# Editing an antibody Fv against SpoVG

The target is the bacterial putative septation protein SpoVG: MEVTEVRVFPVNEEKLKAYVTITFDDCFVVRDLKVINGNNGLFVAMPSKKRKDGTFKDTAHPLNNETRKMIEEKVLAEYEREIQRI

The starting Fv, with each chain numbered sequentially: VH: QVQLVESGGGVVRPGRSLRLSCAASGFTSNPLKMNWVRQAPGKGLEWVAYILFDGNKKYYRDSVKGRFTISRDDSKNTLYLQMNSLRTEDTAVYYCARREVEINLDEFSSSDSVVWGLGTTVTVSS VL: DIVMTQSPLSLSVTPGEPASISCRSSQSLENSISKTDLDWYLQKPGHSPQLLIYLLSNRDSGVPDRFSGSGSGTEYTLKISRVEAEDVGVYYCMQTFELPLTFGQGTKLEIK

Predicted structure:
Amino acid sequence: MEVTEVRVFPVNEEKLKAYVTITFDDCFVVRDLKVINGNNGLFVAMPSKKRKDGTFKDTAHPLNNETRKMIEEKVLAEYEREIQRI
Amino acid sequence: QVQLVESGGGVVRPGRSLRLSCAASGFTSNPLKMNWVRQAPGKGLEWVAYILFDGNKKYYRDSVKGRFTISRDDSKNTLYLQMNSLRTEDTAVYYCARREVEINLDEFSSSDSVVWGLGTTVTVSS
Amino acid sequence: DIVMTQSPLSLSVTPGEPASISCRSSQSLENSISKTDLDWYLQKPGHSPQLLIYLLSNRDSGVPDRFSGSGSGTEYTLKISRVEAEDVGVYYCMQTFELPLTFGQGTKLEIK
Repeated sequence: MEVTEVRVFPVNEEKLKAYVTITFDDCFVVRDLKVINGNNGLFVAMPSKKRKDGTFKDTAHPLNNETRKMIEEKVLAEYEREIQRI
Repeated sequence: QVQLVESGGGVVRPGRSLRLSCAASGFTSNPLKMNWVRQAPGKGLEWVAYILFDGNKKYYRDSVKGRFTISRDDSKNTLYLQMNSLRTEDTAVYYCARREVEINLDEFSSSDSVVWGLGTTVTVSS
Repeated sequence: DIVMTQSPLSLSVTPGEPASISCRSSQSLENSISKTDLDWYLQKPGHSPQLLIYLLSNRDSGVPDRFSGSGSGTEYTLKISRVEAEDVGVYYCMQTFELPLTFGQGTKLEIK
């Protein structure tokens, strides 16, 4: 399973830097990932839903660290490219 | 409706200073960044500098680094370029430019465009 | 710095005929997910530049579909399938892969 497209929609906020959509194998899309400016740098948050008790639960997430790192690497690389456009 | 208007150009001798302004109107939000791009008479386009609105980081082409300072005043919706120690090779029309991106999260699409000002002319001659 | 080289530098075209403009980069503009950081601009006589094509092949809003961009490796092409009188001006390619942002030297398109 490979990421075949990353679309980054930058926003001008202190913590939330972008909304992200990823496509796997040209056939499956995951929406509403986010680039977040955390205390130790940028990271990628998975799509989540706010529960009645105020906590968040991921609606999609990687099942292992290798996949999480691959997704994060590709998303952050595309974010850096997008903000370099004129 | 949206508009960028540059001002502050003029004719000066080498070694002097000018301050360019770029006034923005009609925009509903601040951009991710704003750019200065110049065009010498009869020549092509040359990127000069940009400023990121998030974190206020500034980037310059090498030939102007140390002489030019990009800045902004959000209360006036104005971008500036302070040009010190001007040289004859700085002679150009100076444009400001910014992207205008509208994001449709329901369709996960964006419309994407770049808005340019009309330019202001800087002539550095002895 | 990435050098962008355009050819031809001047082009004269009969209305209704196709036109092709080439751009070459001194290094690859392809990022880690196979997108190419190349844009095309048109500067009409007496006007500011306007974006035509972004990220190799995507038309900006309002750009007619007779304009198309393509390329691979370090070579890129802007094609106009049927040139019209309103297409006159100078075309620039530009890279956004790394700083400083750099433009090609321009291609002047004229009508015969």

Every structure and binding outcome here is computed, and none comes from a measurement.

## Round 1

Do heavy Phe108→Tyr and light Asp37→Tyr make a better or a worse binder?

Prediction: A far better binder, and the new incumbent. Light 37, in CDR-L1, trades a salt bridge with target Arg81 for a hydrogen bond to Glu78 and packing against Arg81 and Arg85. Tyrosine plausibly suits this site by offering the arginines a flat ring and the acid a hydroxyl. Heavy 108, in CDR-H3, stays against target Arg31 and adds a backbone hydrogen bond to Arg7. Either edit could contribute.

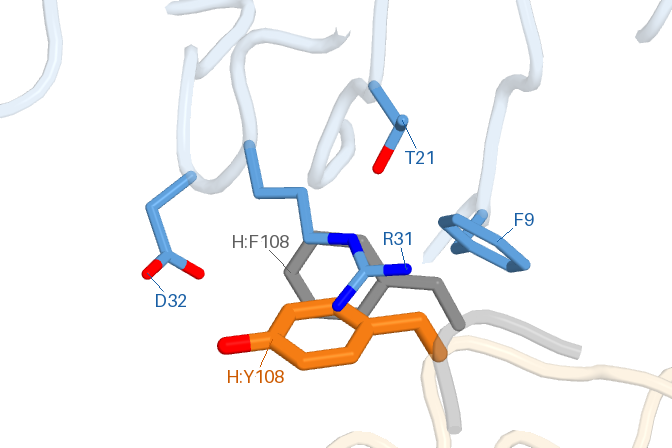
Heavy Phe108→Tyr, with the old side chain gray, the new one orange, and target Phe9, Thr21, Arg31 and Asp32 blue. Only one of the repeated predictions is pictured each time, with dashes for its possible hydrogen bonds; the discussion ignores those that don't recur across predictions.

## Round 2

What do heavy Ile103→Pro and Tyr108→Phe do to target engagement?

Prediction: Probably no change, so the incumbent stays. In CDR-H3, proline gives up most of isoleucine's packing against target Phe9 and Pro10, while phenylalanine loses the bond to target Arg7 but rests against Arg31 and Asp32. That this reversal is tolerated hints that light Tyr37 mattered more in round 1.

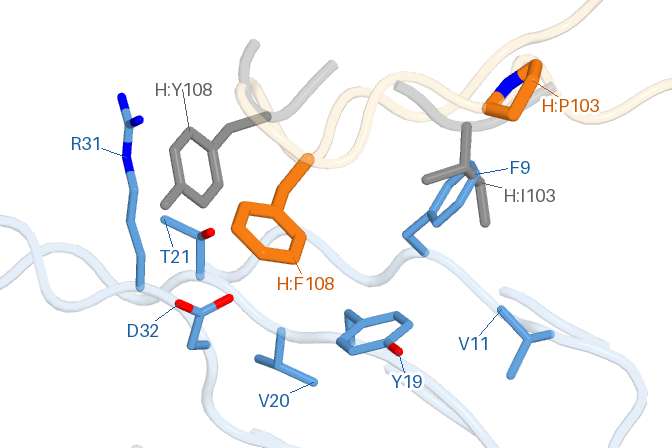
Heavy Ile103→Pro and Tyr108→Phe near target Phe9, Arg31 and Asp32.

## Round 3

Is the variant with heavy Leu32→Glu and light Phe97→Trp stronger or weaker than the incumbent?

Prediction: Much weaker, and it is dropped. Heavy 32, in CDR-H1, still touches target Pro10 but loses Ile83, and a charge may be costly between these nonpolar residues. Light 97, in CDR-L3, retains its contacts with target Arg81 but loses its backbone hydrogen bond to Gln84.

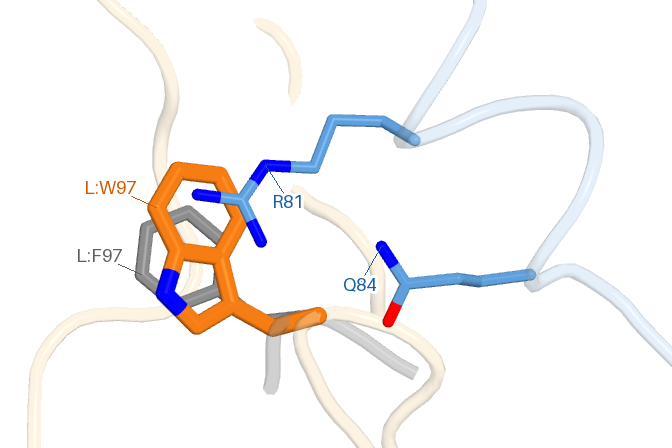
Light Phe97→Trp beside target Arg81 and Gln84.

## Round 4

Would you expect a better or a worse binder from heavy Arg99→Pro and light Tyr54→Arg?

Prediction: A far worse one, so neither edit stays. Heavy Arg99, in CDR-H3, holds target Glu82 by both side chain and backbone, which proline cannot do. At light framework position 54, arginine brings a positive charge close to target Arg85. Lost attraction and added repulsion may both count.

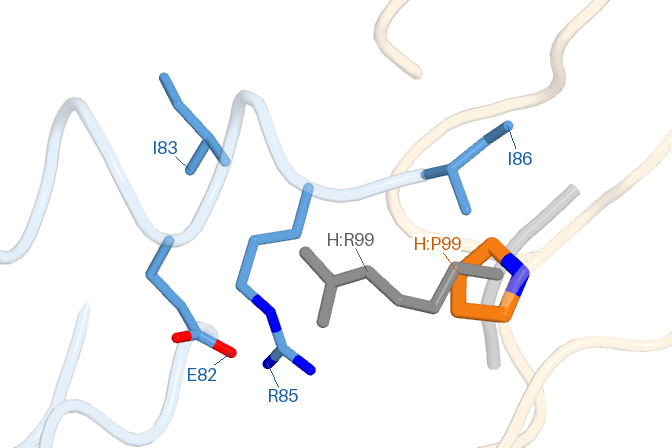
Heavy Arg99→Pro near target Glu82, Ile83, Arg85 and Ile86.

## Round 5

How does engagement respond to heavy Ser109→Thr and light Ile33→Val?

Prediction: It probably strengthens, and both edits join the incumbent. Heavy 109, in CDR-H3, only grazes target Arg7 and Phe9 in either form. Light 33, in CDR-L1, lies along target Val3 to Val6 before and after. These unchanged contacts do not explain the gain.

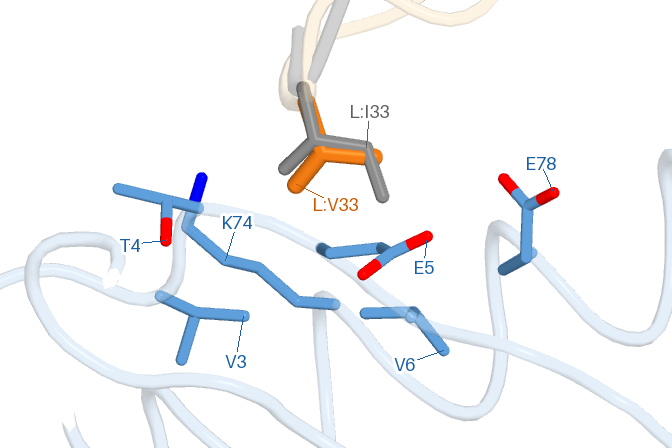
Light Ile33→Val with target Val3 to Val6, Lys74 and Glu78.

## Round 6

With heavy Pro31→Tyr and light Leu101→Val, is binding stronger or weaker?

Prediction: Weaker, and the incumbent holds. Heavy 31, in CDR-H1, gains a backbone hydrogen bond to target Asn12, and light 101, in CDR-L3, still meets target Ile86. Elsewhere, heavy Ile103 slips off target Pro10. The cause is unclear, though proline may help shape its loop.

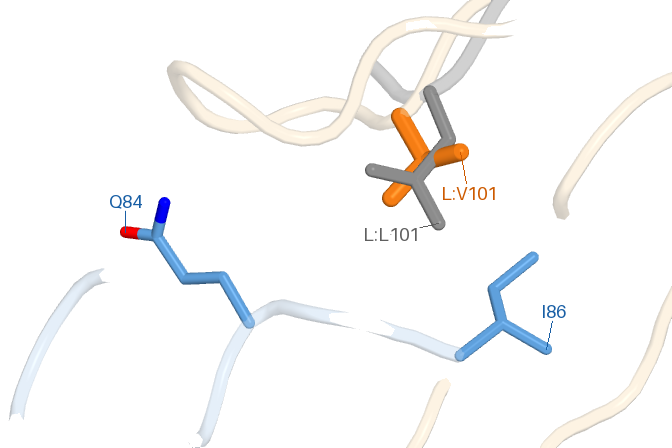
Light Leu101→Val beside target Gln84 and Ile86.

## Round 7

Do heavy Asn30→Leu and Asn35→Val improve or worsen the binder?

Prediction: They worsen it greatly and are discarded. Both sit in CDR-H1. Heavy Leu30 gains a backbone hydrogen bond to target Asn12, but heavy Val35 loses the contact that asparagine makes with Ile86, the target's last residue. The fit around that terminus may outweigh the added bond.

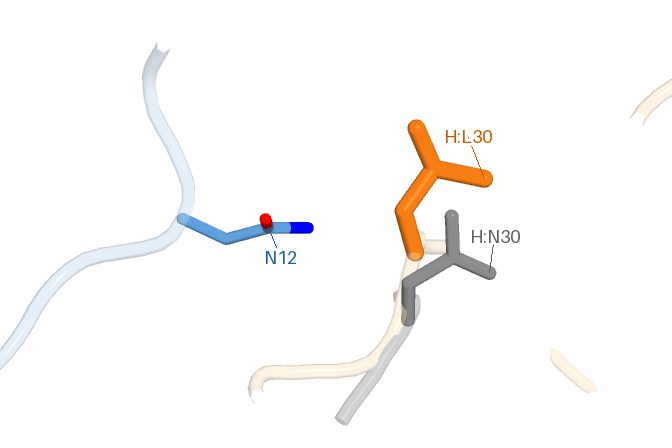
Heavy Asn30→Leu beside target Asn12.

## Round 8

What follows for engagement from heavy Asn30→Asp and light Phe97→Leu?

Prediction: Probably no change, leaving the incumbent in place. Heavy 30 remains at the fringe of target Asn12. Light Leu97 preserves the packing against target Arg81 and the backbone hydrogen bonds to Arg81 and Gln84, so an aromatic ring seems unnecessary there.

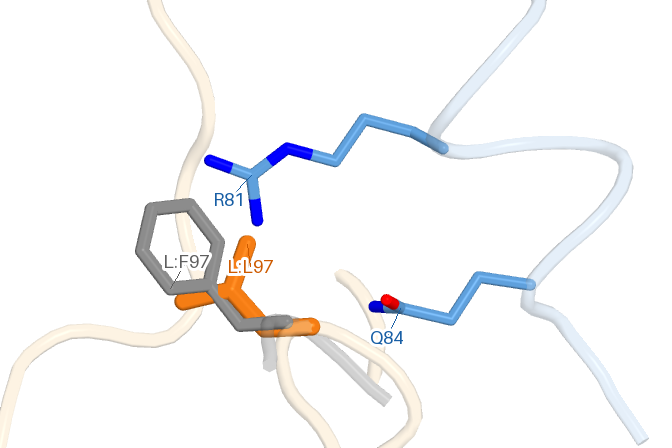
Light Phe97→Leu beside target Arg81 and Gln84.

## Round 9

Is the variant with light Asn31→Thr and Lys35→Gln stronger or weaker than the incumbent?

Prediction: Stronger, and both CDR-L1 edits carry forward. Light Thr31 keeps the hydrogen bond to target Glu78. Light Gln35 gives up lysine's salt bridge to that residue and its bond to the target Val6 backbone. However, light Val33 now pairs backbone to backbone with target Val6 and packs against Glu78, suggesting that a better-seated loop repays the loss.

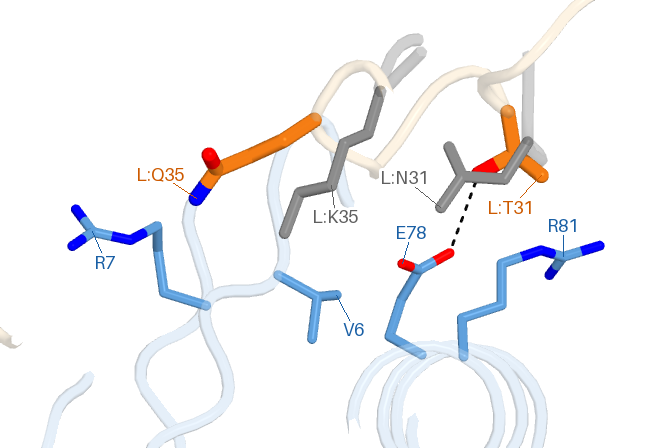
Light Asn31→Thr and Lys35→Gln near target Val6, Arg7, Glu78 and Arg81.

## Round 10

Is the binder better or worse after heavy Asn35→Gly and Arg99→Ser?

Prediction: Far worse, and the incumbent remains. Glycine has no side chain to meet target Ile86. Serine still touches Ile86 but loses arginine's salt bridge and hydrogen bond to target Glu82. Light Met94 also parts from target Ile86, so the hold on the target's tail appears to loosen.

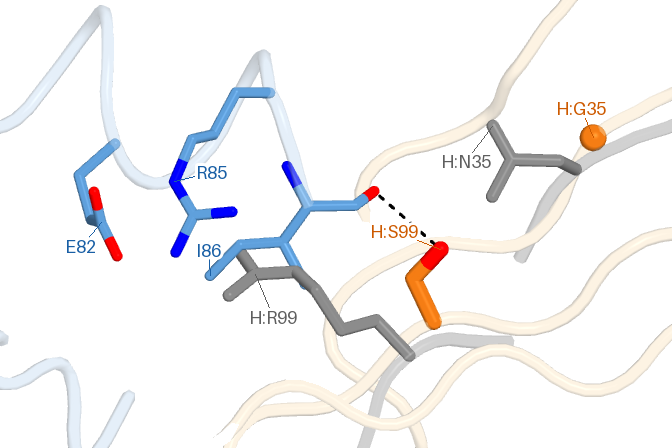
Heavy Asn35→Gly and Arg99→Ser near target Glu82, Arg85 and Ile86.

## Round 11

How do heavy Pro31→Val and light Leu99→Asn affect engagement?

Prediction: They probably weaken it, and neither is kept. Heavy 31 retains its backbone bond to target Asn12, while light 99, in CDR-L3, swaps packing against target Gln84 for a hydrogen bond. CDR-H3 loses packing with target Phe9, Pro10 and Arg31. As in round 6, removing proline may disturb neighbouring loops.

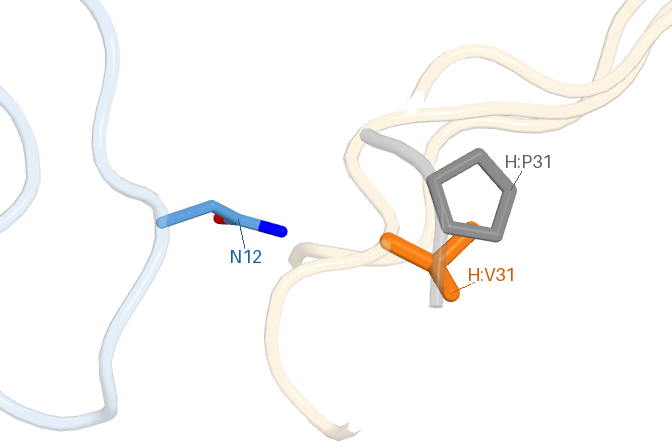
Heavy Pro31→Val beside target Asn12.

## Round 12

Do heavy Leu32→Gln and Asn35→Tyr give stronger or weaker binding than the incumbent's?

Prediction: Much weaker, so both are dropped. Glutamine loses leucine's contact with target Pro10. Tyrosine hydrogen-bonds to the backbone of target Arg85 and Ile86, but heavy Arg99 lets go of target Glu82. The bulky ring may make its new bonds by displacing the tail.

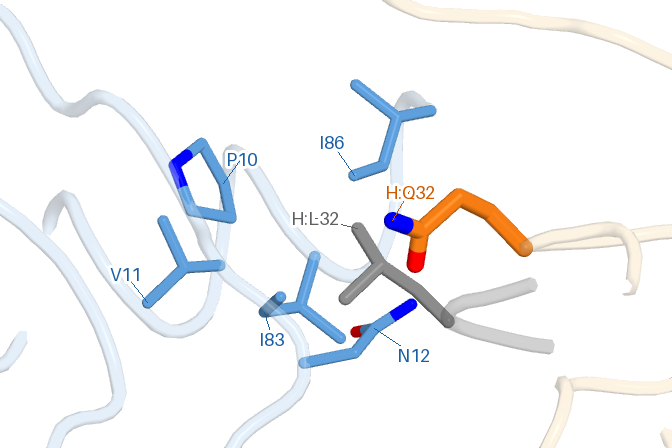
Heavy Leu32→Gln with target Pro10, Val11, Asn12, Ile83 and Ile86.

## Round 13

Would heavy Tyr108→Leu and light Thr96→Ser make this a better or a worse binder?

Prediction: Neither; it stays comparable, and the incumbent stands. Leucine loses the hydrogen bond to target Asp32 but packs against Phe9, Thr21 and Arg31, perhaps an even trade. Light Ser96, in CDR-L3, keeps both the backbone bond to target Gln84 and the contact with Arg85.

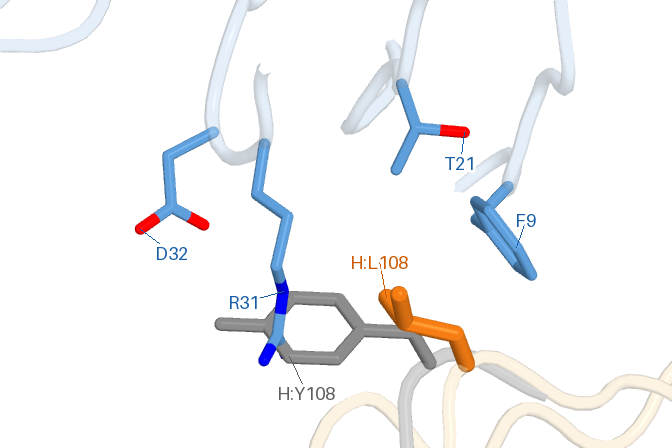
Heavy Tyr108→Leu near target Phe9, Thr21, Arg31 and Asp32.

## Round 14

What happens to engagement with heavy Thr109→Met and light Leu55→Trp?

Prediction: It probably weakens, and the pair is set aside. Methionine only brushes target Phe9. Tryptophan, in CDR-L2, stays against target Arg85 and also reaches Arg7. Heavy Asp112 now lies near the like-charged target Glu82, a possible cost, but the contacts give no clear explanation.

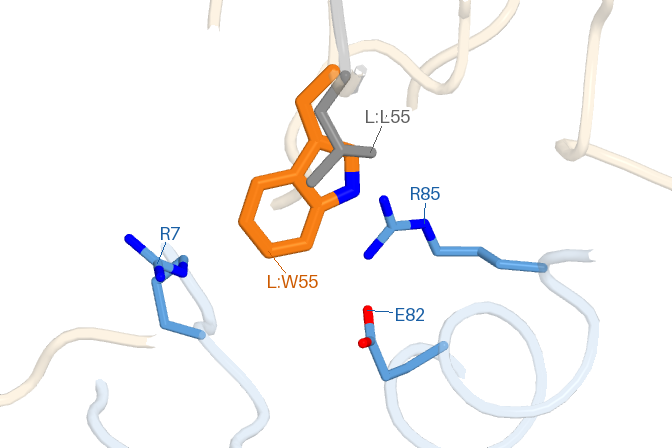
Light Leu55→Trp near target Arg7, Glu82 and Arg85.

## Round 15

Is the variant with light Tyr37→His and Tyr54→Asp stronger or weaker than the incumbent?

Prediction: Much weaker, and it goes no further. Histidine keeps the contacts with target Glu78 and Arg81 but no longer packs against Arg85, which gains a salt bridge with the aspartate. Light Val33 also loses target Thr4 and Glu5. Packing around target Arg85 may matter more than another charged partner.

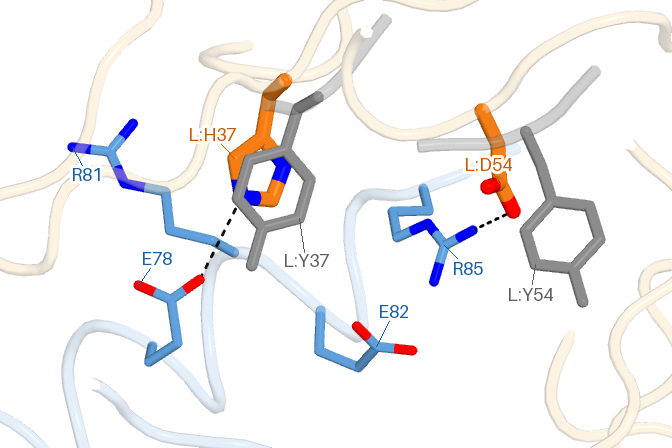
Light Tyr37→His and Tyr54→Asp with target Glu78, Arg81, Glu82 and Arg85.

## Round 16

Do heavy Leu105→Ile and light Tyr54→Glu leave a better or a worse binder?

Prediction: A far worse one, so the incumbent stays. Heavy 105, in CDR-H3, still rests against target Tyr19. Glutamate forms a salt bridge with target Arg85, while light Val33 loses its backbone pairing with target Val6. Charges of either sign at light 54 accompany large losses, suggesting that tyrosine supports the local structure, though no round isolates it.

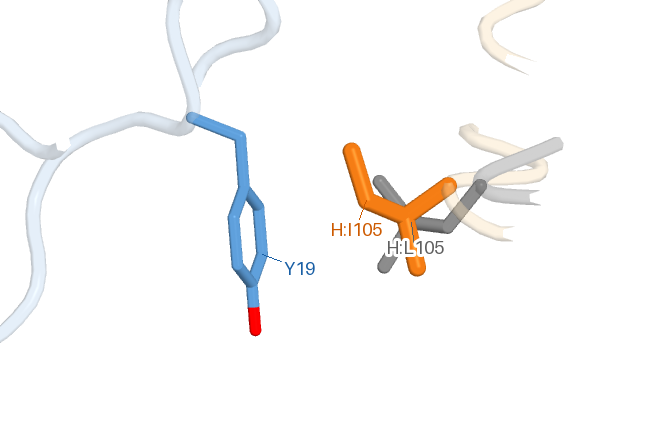
Heavy Leu105→Ile beside target Tyr19.

## Round 17

What do light Ser32→Trp and Glu98→Tyr mean for engagement?

Prediction: Probably weaker engagement, and neither is adopted. Tryptophan packs against target Val3 and Lys74, but its neighbour, light Val33, loses the backbone bond with target Val6. Tyrosine, in CDR-L3, merely skims target Arg81 and Gln84. The added bulk may unseat CDR-L1.

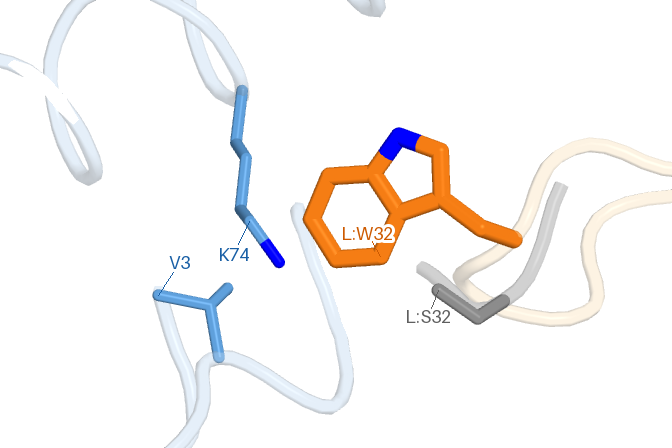
Light Ser32→Trp beside target Val3 and Lys74.

## Round 18

With heavy Lys33→Tyr and Thr109→Tyr, is the Fv a stronger or a weaker binder?

Prediction: Much weaker, and the incumbent is retained. Heavy Lys33, in CDR-H1, hydrogen-bonds to the backbone of target Ile83, Gln84 and Arg85 and touches Ile86. Tyrosine instead bonds to the target Glu82 backbone and packs against Ile83 and Arg85, probably a poor substitute for an ammonium group among carbonyls. Heavy 109 stays peripheral.

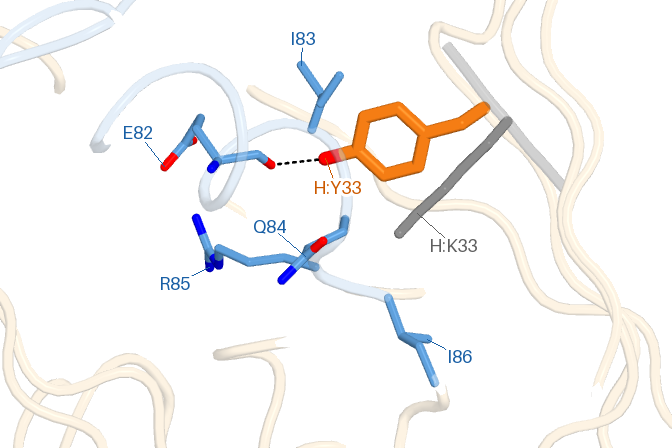
Heavy Lys33→Tyr with target Glu82 to Ile86.

## What SpoVG wants from a binder

The best design of the series carries heavy Phe108→Tyr and Ser109→Thr with light Asn31→Thr, Ile33→Val, Lys35→Gln and Asp37→Tyr. It has a confidently modelled interface and is predicted to bind far better than the start.

Its sequence: VH: QVQLVESGGGVVRPGRSLRLSCAASGFTSNPLKMNWVRQAPGKGLEWVAYILFDGNKKYYRDSVKGRFTISRDDSKNTLYLQMNSLRTEDTAVYYCARREVEINLDEYTSSDSVVWGLGTTVTVSS VL: DIVMTQSPLSLSVTPGEPASISCRSSQSLETSVSQTYLDWYLQKPGHSPQLLIYLLSNRDSGVPDRFSGSGSGTEYTLKISRVEAEDVGVYYCMQTFELPLTFGQGTKLEIK

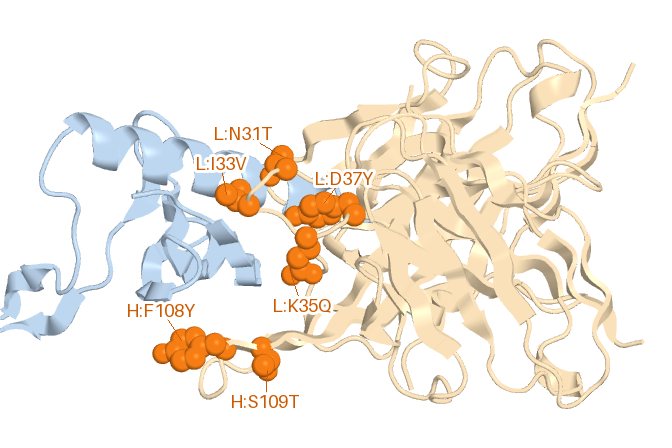
The final complex, with the target pale blue, the binder pale orange and side chains that differ from the start as orange spheres.

The predictions favor a close hold on the target's C-terminal end: heavy Lys33 bonding to its backbone, heavy Arg99 paired with target Glu82, and heavy Asn35 against target Ile86. They also favor light Tyr37 across target Arg81 and Arg85, a hydrogen-bond donor at light 31 for target Glu78, and a compact light Val33 alongside target Val6. Near target Pro10 and Asn12, they favor rigid heavy Pro31 and nonpolar Leu32. Because the edits come in pairs, each assignment is an inference.

Heavy 108 and light 97 appear more forgiving, accepting phenylalanine or leucine. The predictions disfavor charge at light 54, polar residues at heavy 32, replacements at heavy 33, 35 and 99, and tryptophan at light 32 or 55. In these models, a new salt bridge or hydrogen bond seldom makes up for disturbing the surrounding fit.